Researcher: The target is ribosomal protein P1 from Mesangiospermae: MSSSEIACTYAALILSDDGIPITAEKIATIVKAANIKVESYWPALFAKLLEKRSVEDLILSVGSGILPSCSESTVYVCAHGL

The starting nanobody, numbered sequentially like the target, is: QVQLQESGGGLVQAGGSLRLSCAASGSTDGIELQGWYRQAPGKEREFVAGILDDGETHYADSVKGRFTISRDNDTVYLQMNSLKPEDTAVYYCAAIILRDGGGFSLYRYWGQGTQVTVSS

Modeller: All structures and outcomes here come from comparing computed predictions, not from measurements.

Researcher: The first step is L33→F/R108→H. Binder L33, in CDR1, rests against target Y41, while R108, in CDR3, only grazes target S2, E39, Y41 and W42. Is the pair harmful or helpful?

Modeller: Helpful, by prediction, so it becomes the template for further substitutions. F33 still meets Y41, and H108 lies against W42 and hydrogen-bonds to target E5. The pose shifts, moving binder E32's salt bridge from target K48 to K52. Either substitution could be responsible.

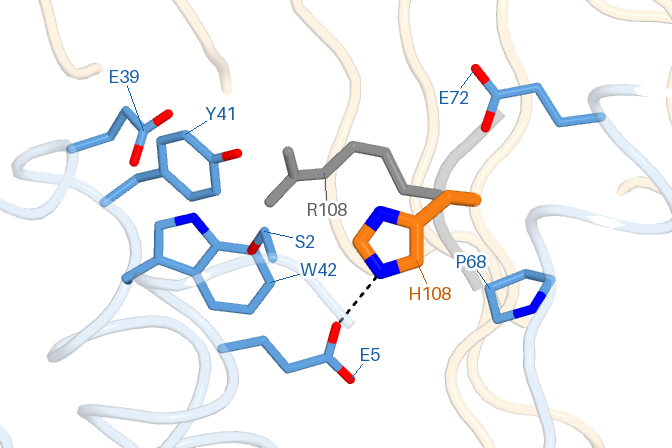
R108→H near target E5, Y41 and W42, with the old side chain gray, the new one orange and target residues blue. Dashes in these pictures mark polar contacts in a single prediction; only those that persist from model to model count as bonds in the text.

Researcher: Binder D54, in CDR2, forms a salt bridge with target K48. Would skipping D54→G mean missing a better binder?

Modeller: No, predicted binding is about the same, and the template stays. Glycine hardly reaches K48, and binder E56 loses its bridge there too, suggesting these charge pairs add little overall.

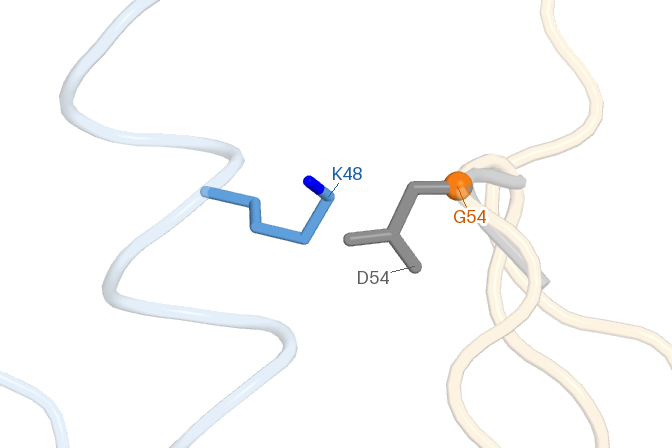
D54→G beside target K48.

Researcher: In CDR3, R99 makes a backbone hydrogen bond to target R53, and H108 contacts target E5 and W42. Does R99→D/H108→I enhance binding?

Modeller: No, modelled binding is essentially unaltered, so neither carries forward. D99 keeps the backbone bond, while I108 has no stable contact. Histidine's contacts may be dispensable, unless the substitutions offset each other.

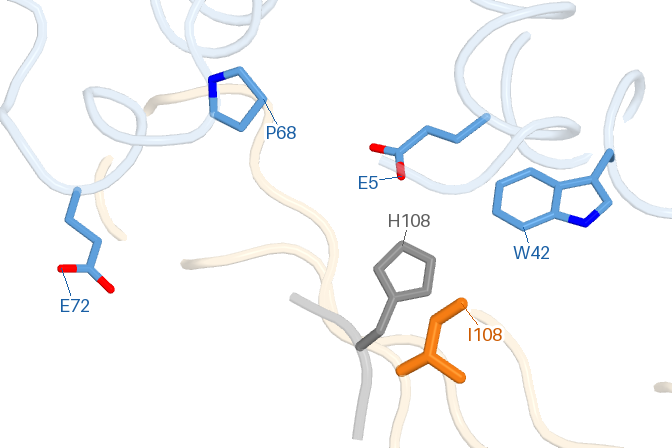
H108→I near target E5 and W42.

Researcher: Binder L52, in CDR2, touches target A44, L45 and K48; L98, in CDR3, touches target L49 and R53. Does L52→G/L98→Q reduce affinity?

Modeller: Yes, predicted affinity falls sharply. Q98 keeps L49 and hydrogen-bonds to R53, but G52 loses its hold on the helix. Lost hydrophobic packing is a plausible cause, though the two effects aren't separated.

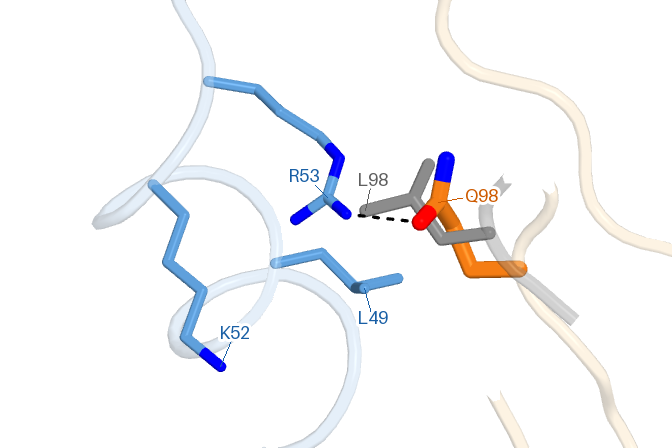
L98→Q with target L49, K52 and R53.

Researcher: Binder H58, in CDR2, hydrogen-bonds to target S40 and lies against S40 and Y41; binder R99 has its backbone bond to target R53. Is H58→T/R99→Q favourable or unfavourable?

Modeller: Strongly unfavourable in the prediction. T58 preserves the packing, but both hydrogen bonds disappear. Threonine may be too short to bond with S40, although either loss could matter.

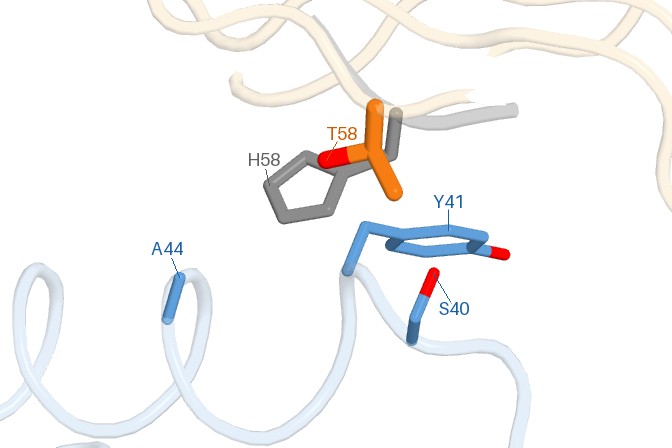
H58→T with target S40, Y41 and A44.

Researcher: Is L98→E alone, replacing the leucine against target L49 and R53, harmful or helpful?

Modeller: Harmful to predicted binding. E98 still touches L49 and gains a salt bridge to R53, which probably fails to repay the cost of putting a charge against a hydrophobic residue.

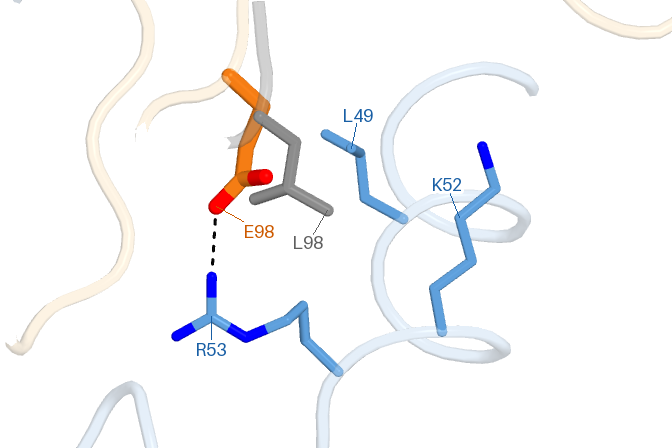
L98→E with target L49, K52 and R53.

Researcher: Binder F104, in CDR3, nestles among target F46, L49, L50, R53, D57 and L58. If I drop F104→H, do I miss a better binder?

Modeller: No, drop it; computed binding declines. H104 leaves those contacts and merely brushes target S61. The smaller, more polar ring seems ill-suited to this leucine-rich patch.

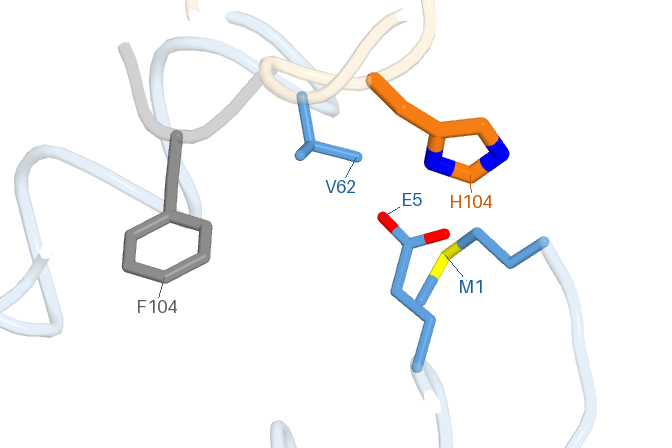
F104→H, with the old binder overlaid on the new pose, near target M1, E5 and V62.

Researcher: Binder G103, also in CDR3, makes a backbone hydrogen bond to target R53. Does G103→A enhance binding?

Modeller: Yes, predicted binding improves, and A103 joins the template. It trades that bond for packing against target I59, while binder L98 loses contact with R53. The added methyl may bury hydrophobic surface or steady the loop.

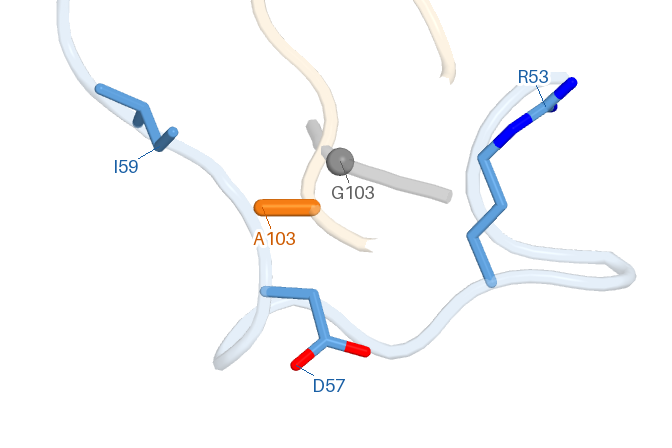
G103→A with target R53, D57 and I59.

Researcher: Binder L106, in CDR3, touches target E5 and L49. Does L106→F reduce affinity?

Modeller: Yes, expected affinity drops greatly. The ring keeps both contacts and adds target W42, L45 and F46, so the contacts don't explain the decline. Crowding is one possibility.

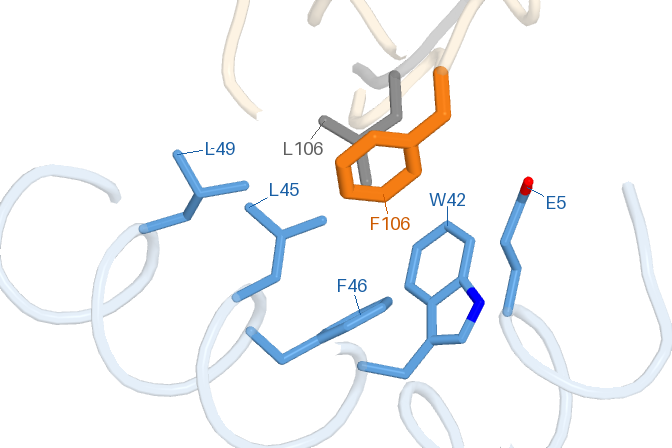
L106→F among target E5, W42, L45, F46 and L49.

Researcher: State whether L52→F, replacing the leucine against target A44, L45 and K48, is favourable or unfavourable.

Modeller: Very unfavourable, as modelled. F52 additionally reaches target Y41, but binder Y37 loses its hydrogen bond and packing with target E39, and binder I96 leaves target W42. The extra bulk may dislodge these other contacts.

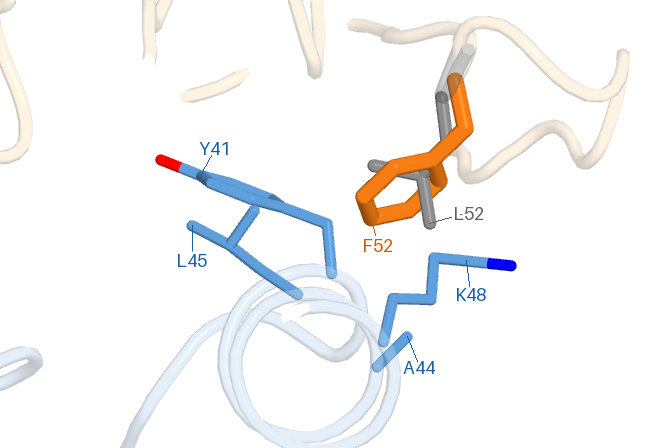
L52→F, with the old binder overlaid on the new pose, beside target Y41, A44, L45 and K48.

Researcher: Binder E56, in CDR2, pairs with target K48, and L106 touches target E5 and L49. Is E56→D/L106→D harmful or helpful?

Modeller: Very harmful, by prediction. No reliable pose emerges, so new contacts can't be described. Aspartate near acidic E5 and hydrophobic L49 could be costly, but shortening E56 may contribute.

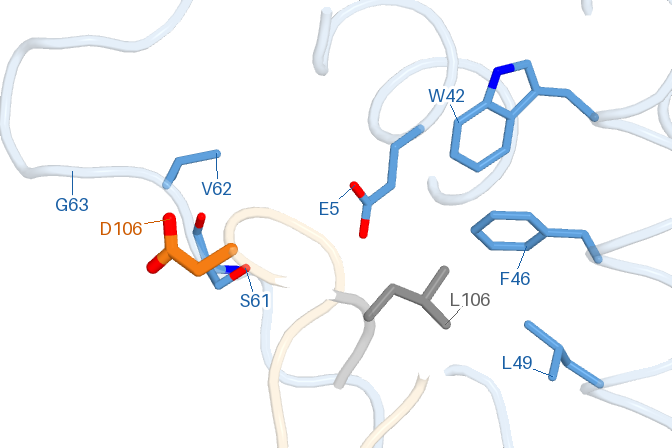
L106→D, with the variant overlaid on the earlier pose, near target E5, W42, F46 and L49.

Researcher: E56→N/L98→F changes that partner of target K48 and the leucine against target L49. Would omitting it mean missing a better binder?

Modeller: No, predicted binding is much weaker. F98 touches target L49 and R53, but N56 has no lasting contact, binder D54 loses its K48 bridge, and binder F104 loses target L50. Since the K48 bridges seemed expendable earlier, disturbed packing is a suspect, though unproven.

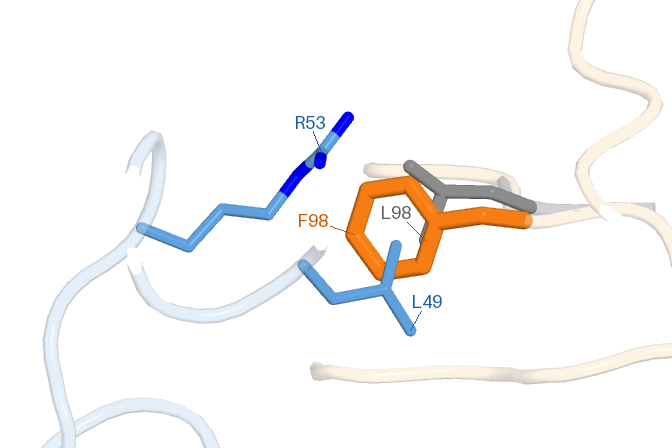
L98→F, with the old binder overlaid on the new pose, beside target L49 and R53.

Researcher: In CDR3, D100 forms a salt bridge with target R53. Binder F104 touches target L50, R53, D57 and L58, with backbone bonds to D57 and I59. Does D100→S/F104→N enhance binding?

Modeller: No, it greatly reduces modelled binding. Both new residues only skim the target. Losing the ring probably hurts, as F104→H suggests, and the missing bridge may add to that.

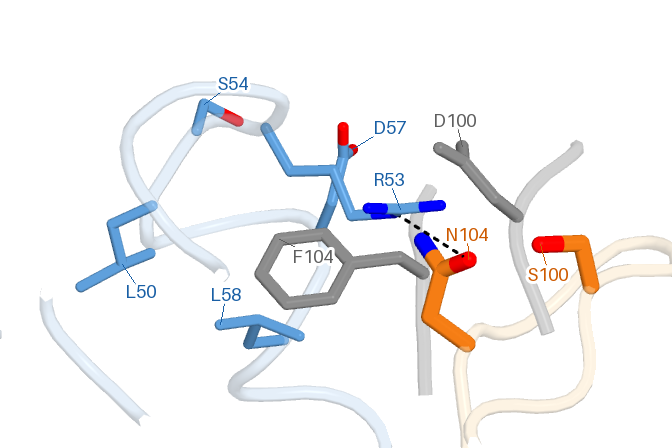
D100→S/F104→N with target L50, R53, D57 and L58.

Researcher: Binder F33 rests against target Y41. Does F33→N reduce affinity?

Modeller: Yes, predicted affinity decreases steeply. N33 still touches Y41, but a small polar amide presumably covers that aromatic ring less well than a hydrophobic side chain does.

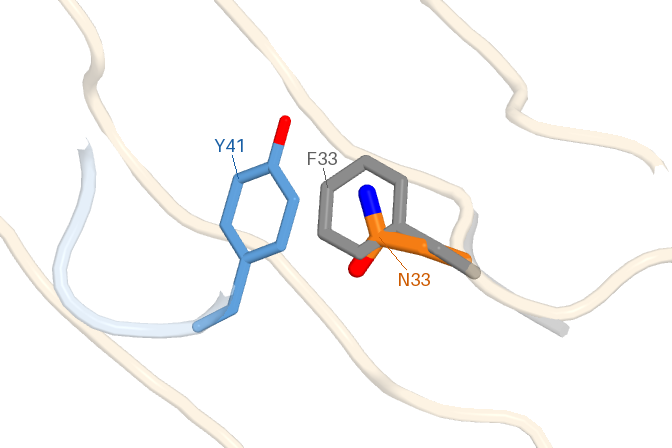
F33→N beside target Y41.

Researcher: Binder S105, in CDR3, lies against target I59. Is S105→H favourable or unfavourable?

Modeller: Favourable in the prediction, so H105 enters the template. It makes no consistent target contact, leaving the gain unexplained.

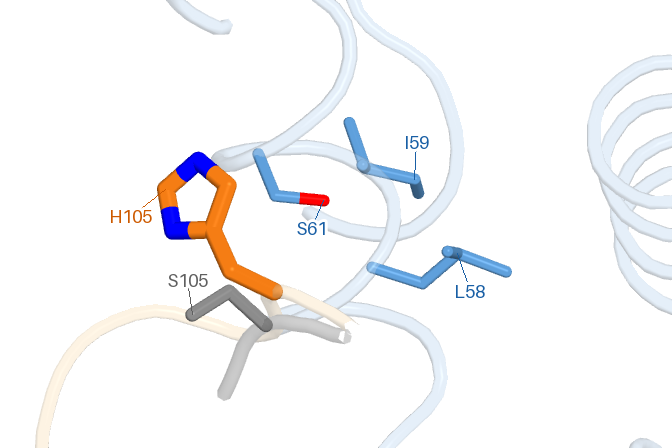
S105→H near target L58, I59 and S61.

Researcher: Binder F104 now touches target L49, L50, R53, D57 and L58, with a backbone bond to S61. Is F104→P harmful or helpful?

Modeller: Very harmful to computed binding. Proline keeps only D57, L58 and the S61 bond, while binder R99 and G102 lose their backbone bonds to R53. It likely underfills the patch and reshapes the loop.

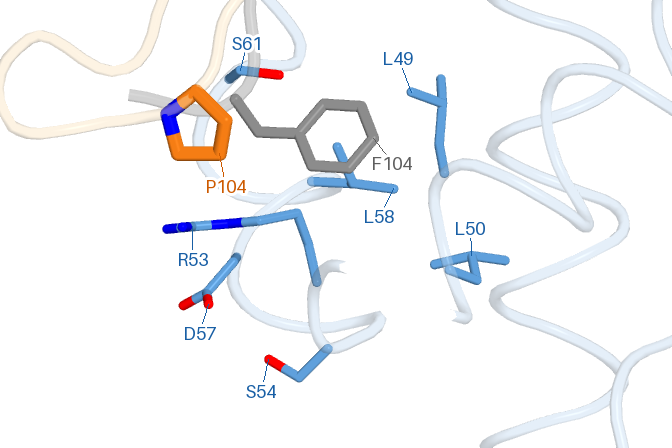
F104→P among target L49, L50, R53, D57, L58 and S61.

Researcher: Binder G102, in CDR3, has that backbone bond to target R53. Would dropping G102→S cost me a better binder?

Modeller: No, predicted binding declines. S102 loses the bond and finds no stable replacement, perhaps because the loop needs glycine's flexibility here.

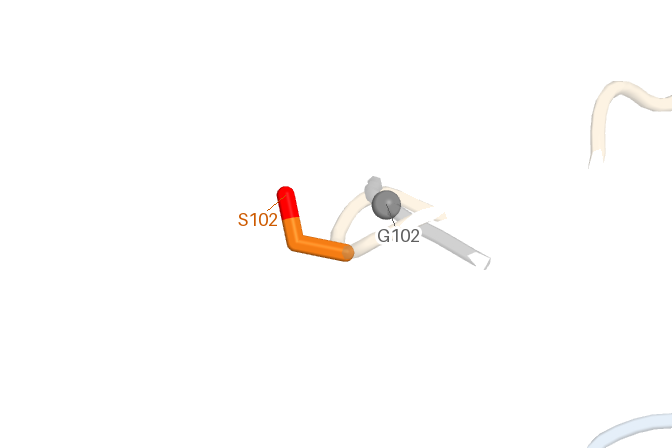
G102→S, with the old binder overlaid on the new pose.

Researcher: Which design comes out best overall?

Modeller: The template carrying L33→F/G103→A/S105→H/R108→H, which has a confidently modelled interface and is predicted to bind far better than the start: QVQLQESGGGLVQAGGSLRLSCAASGSTDGIEFQGWYRQAPGKEREFVAGILDDGETHYADSVKGRFTISRDNDTVYLQMNSLKPEDTAVYYCAAIILRDGGAFHLYHYWGQGTQVTVSS

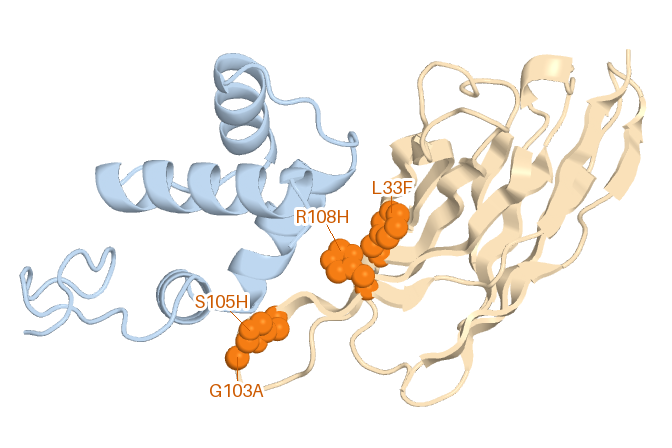
The final complex, with the target pale blue, the binder pale orange and side chains that differ from the start as orange spheres.

Researcher: What does this target want from a binder?

Modeller: The predictions favour hydrophobic side chains of fitting size: binder F104 against target L49, L50 and L58, F33 against target Y41, and leucines at binder positions 52, 98 and 106 along the helix. They also favour glycine at 102, alanine at 103 and, for unclear reasons, histidine at 105.

Around that core, they support keeping the hydrogen bonds from binder Y37, H58 and R99 to target E39, S40 and R53, respectively, though none is tested in isolation. The bridges to target K48 and the contacts of binder H108 look more negotiable.

They disfavour polar or charged replacements in the hydrophobic core, proline at 104, and phenylalanine at 52 or 106, even though those larger rings touch more of the target.